# Minibinder design against a Mycolicibacter helix-turn-helix protein

The target was the sigma factor-like helix-turn-helix DNA-binding protein from Mycolicibacter.

Target sequence: MTTDDQARLRFDSASSALHRDLTPNRTTVAAALAQLSAEHRTLLHRAYYYGWSTEQIAVDLEIAEGSVKTQLHYALRTLQQTLRDMGPVP

Starting binder: SEESEALQWEIKVLIALFKQLASEYKEIAKKLKKELKKKNKDEEKIEKYIEELMELADLLKVIARILKQWGQEEGVSEEVREEVKEALKEAEQ

This is the structural model for those sequences.
């Protein structure tokens, strides 16, 4: 493999990786949020858009505050995986 | 507007995800440091921690790039712009 061939391969790989690495655009993020269950989407919205404390959410849902924290963690993890599945290759 | 609210909602969720991933990174980094100080190191744990850290670092870089781009959009409030800056600054540590 010559130096010119290596440069071309690196350029092609970098262009492809950069295109994929430029990652989820806004449409992809919106779609990923829409794919969440209604329960997960509501939790994220209350916690991060409305700024409710985990205690306030726990009272509203009649569950333990620890359960709210766990479900928020899972909701964000689910969003992460949805973005991976829809977005560019890691 | 409705478009601006949706963008800010999406940014706030990404900030939350970014902070969660950064916290996980720091926690795993602490576990790695503790394992590296032991006389009888568990090499399997060390490799697992390093792999997890590498995966988290890649994802943090991706989300940071998104946050930098979207935090500069005109529909984003000053509050949200500051939240983006704070989250990115904290992760550099």
């Amino acid at each position: 493999m010559t130096t010119d061939d290596q440069a071309r391969l690196r350029f092609d790989s970098a262009s492809s990786a950069l295109h994929r690495d430029l990652t989820p655009n806004r449409t992809t993020v919106a779609a990923a949020l829409a794919q969440l269950s209604a329960e997960h989407r509501t939790l994220l919205h209350r916690a991060y858009y409305y700024g409710w404390s985990t205690e306030q959410i726990a009272v509203d849902l009649e569950i333990a505050e620890g359960s709210v924290k766990t479900q928020l963690h899972y909701a964000l993890r689910t969003l992460q995986q949805t973005l991976r599945d829809m977005g560019p290759v890691p | 507007s409705e478009e601006s609210e949706a963008l800010q909602w999406e940014i706030k969720v990404l900030i939350a995800l970014f902070k969660q991933l950064a916290s996980e990174y720091k926690e795993i980094a602490k576990k790695l440091k503790k394992e590296l100080k032991k006389k009888n190191k568990d090499e399997e744990k060390i490799e697992k921690y390093i792999e997890e850290l590498m995966e988290l670092a890649d994802l943090l870089k991706v989300i940071a790039r998104i946050l930098k781009q979207w935090g500069q959009e005109e529909g984003v409030s000053e509050e949200v712009r500051e939240e983006v800056k704070e989250a990115l600054k904290e992760a550099e540590q």

Every structure and binding outcome described here was predicted by computation, and none was measured.

## The first helix and its neighbors

The first candidate carried W9F and Q20D, and its complex was predicted to be more stable than the starting one. The smaller Phe9 kept tryptophan's contacts with target Leu33, His45 and Tyr49 and added Leu44. Asp20 gave up some contact with target His73 but kept a hydrogen bond to it, and its negative charge paired with target Arg77. Either change could have helped, and this candidate became the reference, the design to build on and compare against.

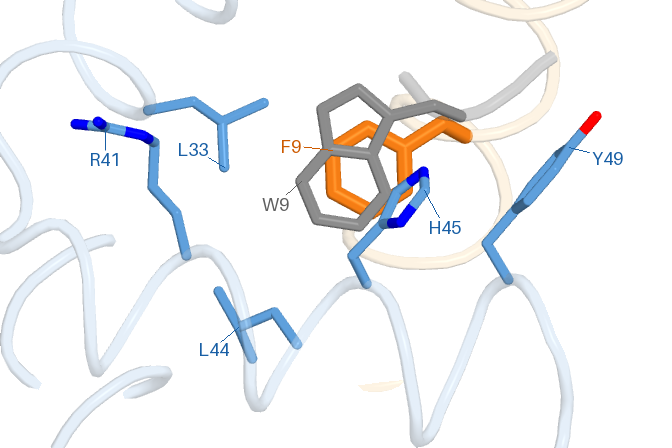
W9F among target Leu33, Leu44, His45 and Tyr49, with the old side chain gray, the new one orange and target residues blue. Here and below, any dashes link polar atoms that lie close in one sampled model; the text counts only contacts that most of the models share.

The binder bearing E5V, L17N and E24L was predicted to fall far short of the reference, and could not be placed reliably on the target. Leu17 had rested against target Leu76 and Gln80, and Glu24 had formed a salt bridge with target Arg77. Putting a polar amide on a greasy patch and removing a charge partner were both plausible costs.

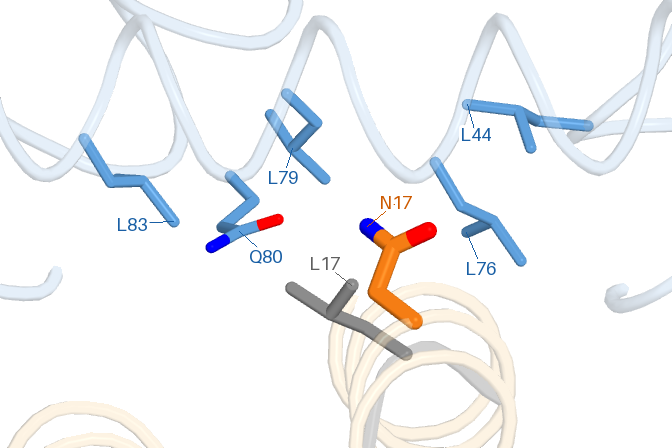
L17N laid onto the reference pose, near target Leu76, Leu79 and Gln80.

Introducing K12R, L56E and L59F gave a large improvement in predicted binding. On the second helix, Phe59 spread across target Gln80, Leu83 and Arg84, where leucine had met only Gln80. Glu56 brought an acid just within reach of target Arg77 and Arg84, while Arg12 lay against target Tyr48 as lysine had. Broader packing and complementary charge may both have contributed, and all three changes entered the reference.

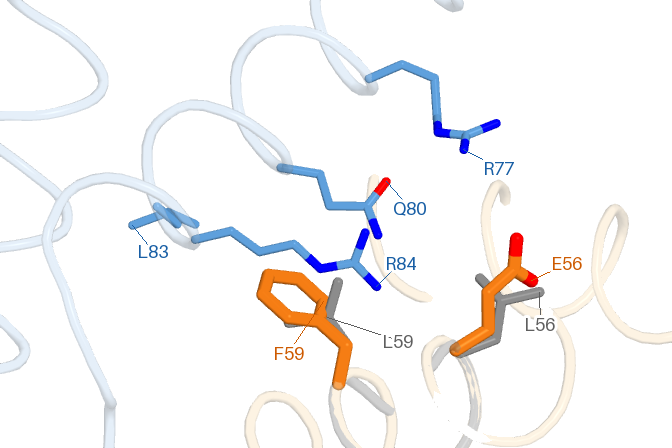
L59F and L56E by target Arg77, Gln80, Leu83 and Arg84, with the old binder laid onto the new pose.

With V13L and A16W in place, predicted binding fell sharply, and no trustworthy pose emerged. Val13 had touched target Tyr48, and Ala16 had sat against target Tyr48 and Leu76. The first helix probably ran too close to the target here to accept an indole in place of a methyl group.

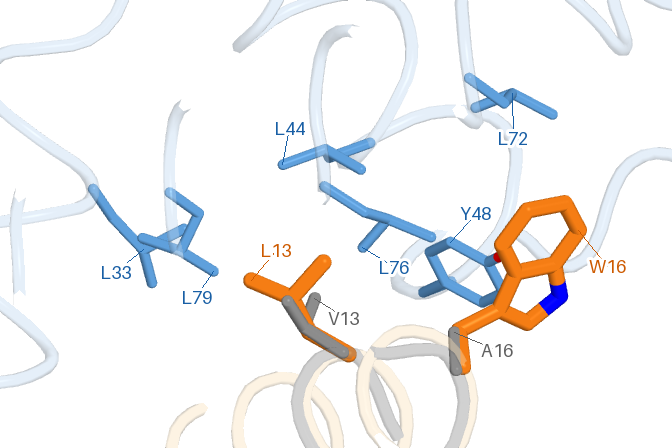
V13L and A16W laid onto the reference pose, near target Leu44, Tyr48 and Leu76.

## Along the second helix

Once the binder acquired L14Q, E56Q and V62I, the modelled complex was much less stable. Gln14 only grazed target Val29 and Leu83, Gln56 lost the acid's fleeting approach to target Arg77, and Ile62 found no steady partner. These small shifts explained little, though losing hydrophobic Leu14 may have disturbed the binder's own packing.

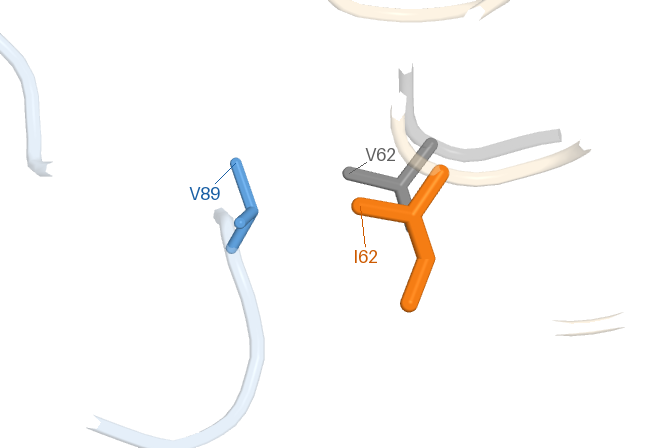
V62I beside target Val89.

The candidate with E2V, V62R and Q69Y underperformed the reference in the prediction. The long Arg62 reached target Pro88, while positions 2 and 69 still made no steady contact. Elsewhere, packing on target Val29, Leu76 and Arg77 thinned, perhaps outweighing a new salt bridge from binder Glu56 to target Arg84.

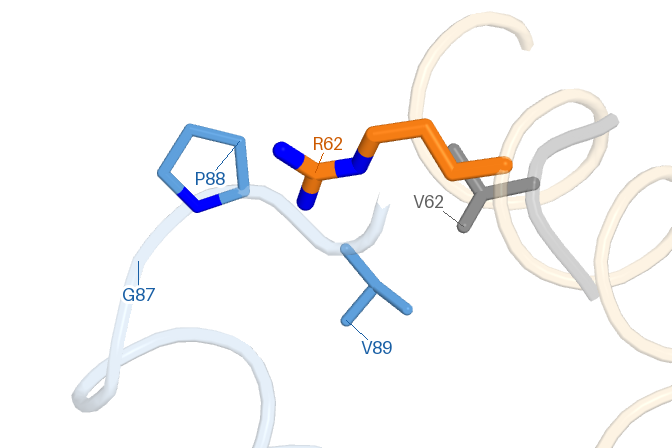
V62R near target Gly87, Pro88 and Val89.

Combining L21Y, E56D and V62I brought a steep decline in computed binding. Tyr21 added hydrogen bonds to target Arg77 and Gln80, and Ile62 met target Val89. However, the shorter Asp56 had no steady partner, and binder Phe59 came off target Leu83 and Arg84. The new bonds may have been a poor trade for that aromatic packing.

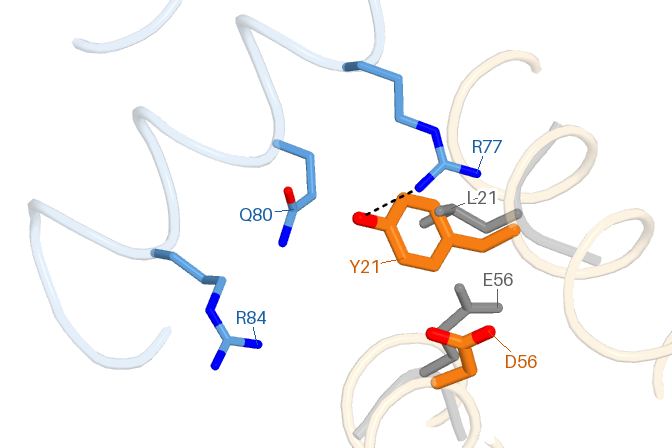
L21Y and E56D near target Arg77, Gln80 and Arg84.

## Around target Arg26 and Tyr48

With E3L, L7Y and R12V, predicted binding dropped a long way. Tyr7 still leaned on target Arg26, but Leu3 removed a nearby acid. Val12 touched target Tyr48 and Tyr49, yet binder Phe9 and Val13 both lost Tyr48, suggesting a poorer fit around that ring.

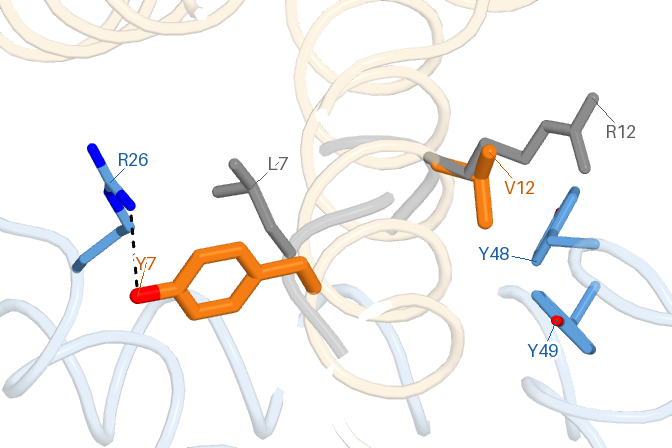
R12V and L7Y by target Arg26, Tyr48 and Tyr49, with the old binder laid onto the new pose.

Given E24Q, W70L and K89E, the complex was expected to be about as stable as before. Gln24 exchanged the salt bridge to target Arg77 for hydrogen bonds to Arg77 and Gln80. Leu70 kept target Arg26 but lost Asn25 and Val29, and binder position 89 remained outside the interface. The pose shifted and binder Glu3 paired with target Arg26, possibly compensating. The reference was unchanged.

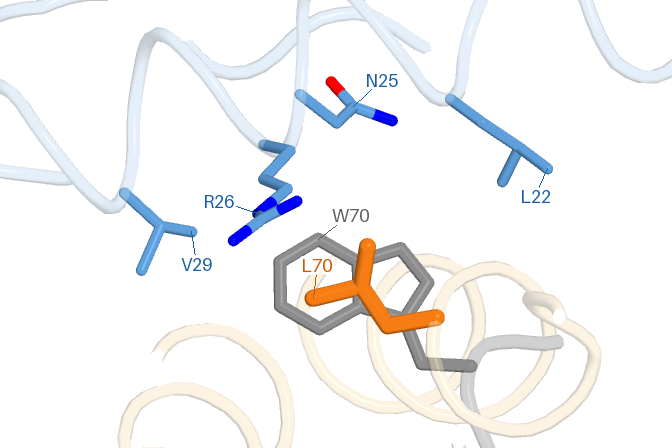
W70L beside target Leu22, Asn25, Arg26 and Val29.

The binder carrying E3L, L7V and A16V was predicted to do much worse than the reference. Val7 retained target Arg26, and Val16 retained target Tyr48 and Leu76. Around them, though, binder Phe9 lost target Tyr48, binder Leu17 lost target Leu76, and Asp20 lost its hydrogen bond to target His73. Even valine at position 16 may have propped the helix away.

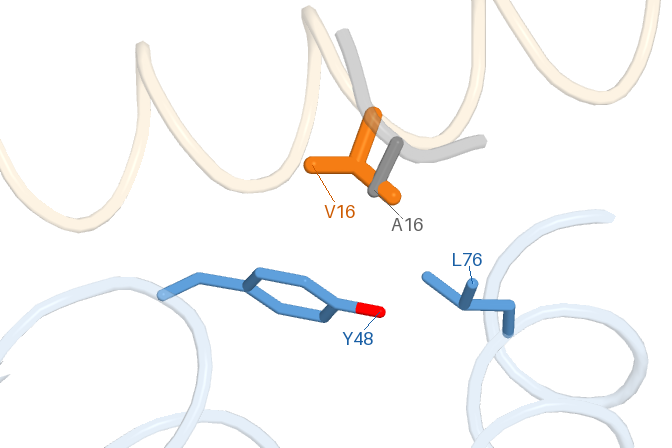
A16V against target Tyr48 and Leu76.

Introducing E10R and E55Y produced a large decline in predicted binding. Arg10 still touched target Val29, but the salt bridge to target Arg26 was gone, and a positive charge now stood near that arginine. This reversal seemed the likelier culprit. Neither Tyr55 resting on target Arg84 nor a new bridge from binder Glu73 to Arg26 rescued the candidate.

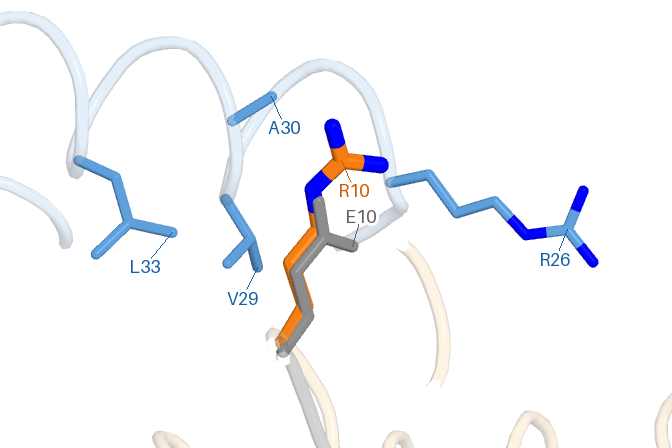
E10R near target Arg26, Val29, Ala30 and Leu33.

## The target helix from His73 to Arg84

With L21N, D58E and R65K in place, predicted binding rose. The changed residues did not explain it directly: Asn21 only brushed target Arg77 and Gln80, where leucine had packed, Glu58 had no steady contact, and Lys65 lost arginine's salt bridge to target Asp21.

Removing Leu21 may instead have freed target Arg77, which switched its salt bridge from binder Glu24 to Glu56. Binder Glu55 also gained a backbone hydrogen bond with target Arg84, and Asp20 settled against target Leu76. This candidate became the reference.

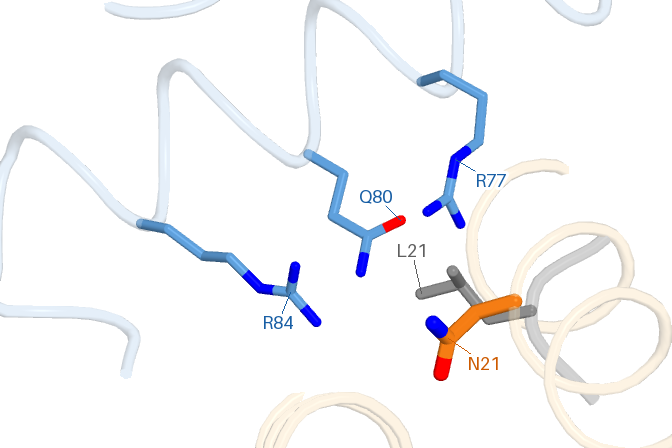
L21N beside target Arg77, Gln80 and Arg84.

When the binder took on L17F, E58I and V62I, the computed complex became far less stable. Phe17 added target Leu83 to leucine's contacts with Leu76, Leu79 and Gln80, but binder Ala16 lost Leu76, hinting at crowding. Position 62 moved from target Pro90 to Pro24, and Ile58 added a hydrophobic group with no target partner.

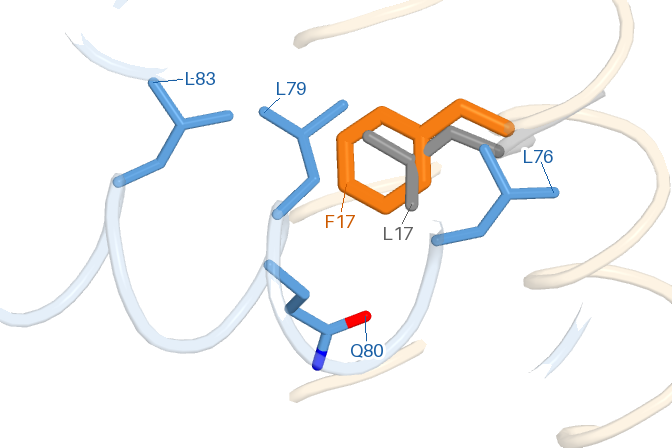
L17F among target Leu76, Leu79, Gln80 and Leu83.

The candidate bearing V13I and E56Q trailed the reference by a wide predicted margin. Ile13 kept target Tyr48 and added Leu44, whereas neutral Gln56 lost both the salt bridge to target Arg77 and the hydrogen bond to Gln80. The missing charge was the simpler explanation, although extra bulk at position 13 could have contributed.

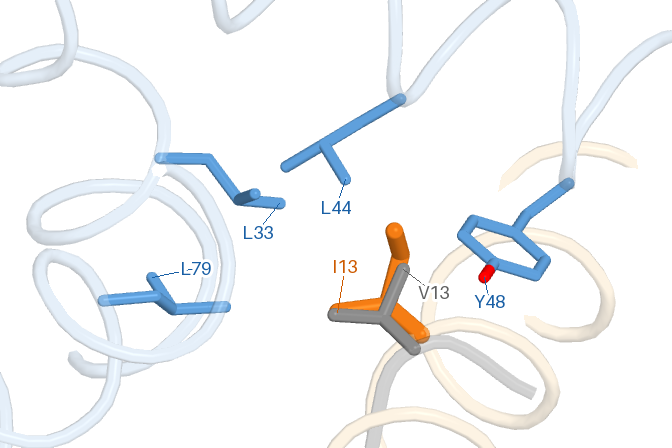
V13I among target Leu33, Leu44, Tyr48 and Leu79.

Putting in E5Y, L17I and E56Q led to a severe decline in modelled binding. Tyr5 lay on target Tyr49 as glutamate had, but Ile17 lost target Leu76, Gln56 again forfeited its polar links, and the pose moved. Isoleucine branches nearer the backbone than leucine, and may have filled this site less well.

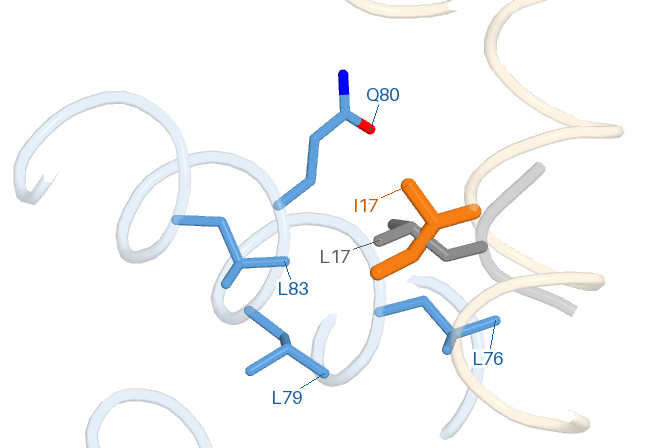
L17I near target Leu76, Leu79, Gln80 and Leu83.

With L17I, N21Y and I66L, predicted binding fell steeply. In a shifted pose, Ile17 again lost target Leu76, though it gained a backbone hydrogen bond with Gln80, and position 66 slid from target Asn25 to Pro24. Tyr21 lay on target Gln80 and hydrogen-bonded to Arg84. Binder Glu56 lost its bridge to target Arg77, so the tyrosine may have intruded on that network.

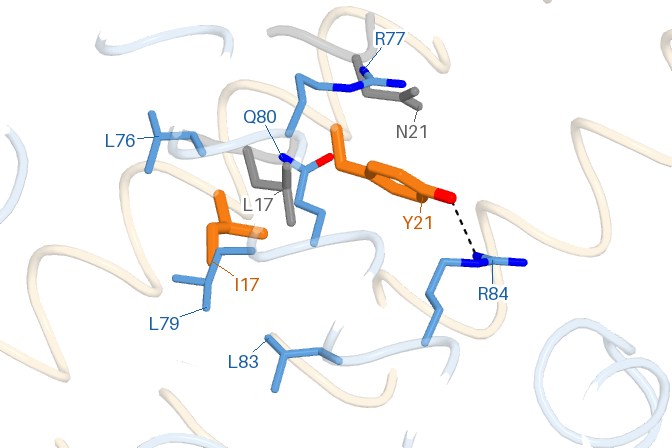
L17I and N21Y by target Leu76, Arg77, Gln80 and Arg84.

After A6W, A16W and E56H, the complex was predicted to be much less stable, with no dependable placement of the binder. Ala6 had only skimmed target Arg26, Ala16 had fitted against target Tyr48 and Leu76, and Glu56 had held target Arg77 and Gln80. Both candidates containing Trp16 lacked a reliable pose, which suggested a clash without isolating it.

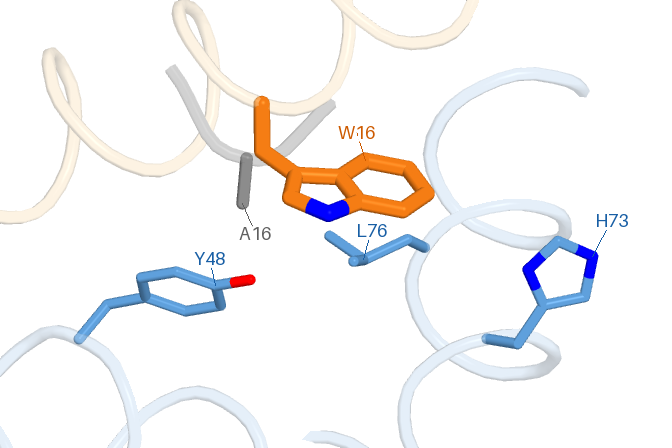
A16W laid onto the reference pose, near target Tyr48, His73 and Leu76.

## Target His73 and the patch at Arg26

The binder with L7I, E10A and D20M was predicted to underperform the reference. Ile7 stayed on target Arg26, but Ala10 could not form the salt bridge to it. Met20 lay across target His73, Leu76 and Arg77 without aspartate's hydrogen bond. The pose shifted and binder Glu56 lost its polar links, losses that new contacts elsewhere apparently did not repay.

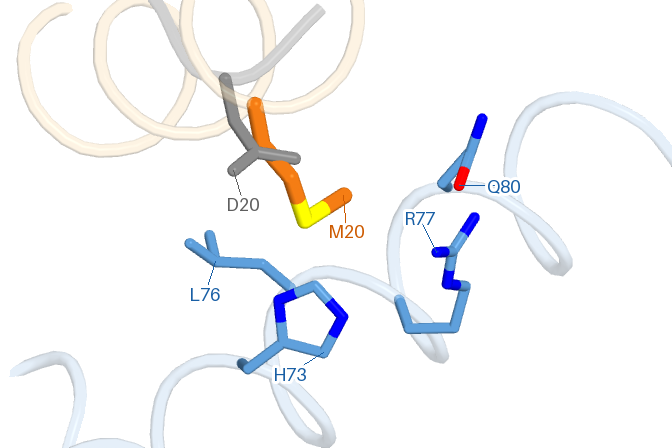
D20M beside target His73, Leu76, Arg77 and Gln80.

Introducing Q69E and W70F gave a large drop in expected binding. Phe70 kept target Asn25, Arg26 and Val29, but binder positions 69, 70 and 73 all let go of target Leu22. Uncovering that leucine may have mattered. Because the still smaller Leu70 had been tolerated in an earlier background, size alone was an unconvincing explanation, and the new charge at position 69 remained a suspect.

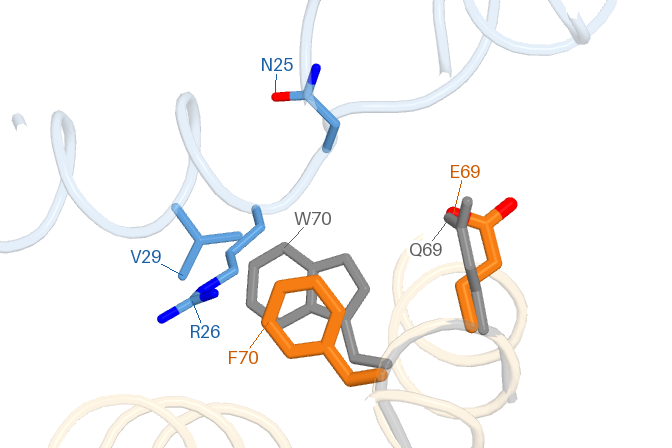
W70F and Q69E by target Asn25, Arg26 and Val29, with the old binder laid onto the new pose.

## The whole interface

The best design was the twelfth candidate, which had accumulated W9F, K12R, Q20D, L21N, L56E, D58E, L59F and R65K. It was predicted to bind far better than the start, through a confidently modelled interface.

Final binder: SEESEALQFEIRVLIALFKDNASEYKEIAKKLKKELKKKNKDEEKIEKYIEELMEEAEFLKVIAKILKQWGQEEGVSEEVREEVKEALKEAEQ

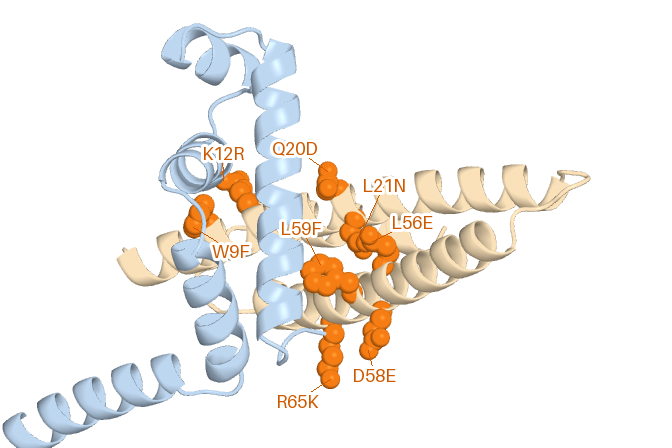
The final complex, with the target pale blue, the binder pale orange and side chains that differ from the start as orange spheres.

The predictions favored a closely fitted hydrophobic strip on the binder's first helix: Phe9 against target Leu44, His45, Tyr48 and Tyr49, compact Val13 and Ala16 by target Tyr48, and Leu17 on target Leu76, Leu79 and Gln80. Acids flanked it, with Glu10 facing target Arg26, Asp20 facing target His73, and Glu56 facing target Arg77 and Gln80. On the second helix, the favored design spread Phe59 over target Gln80, Leu83 and Arg84, and covered target Leu22 with Gln69 and Trp70.

Because changes always came in groups, each preference remained an inference. The predictions disfavored candidates with more bulk at binder positions 13 or 16, a substitute for Leu17, tyrosine at 21, or the loss of glutamate at 10 or 56, even when those candidates made new contacts elsewhere.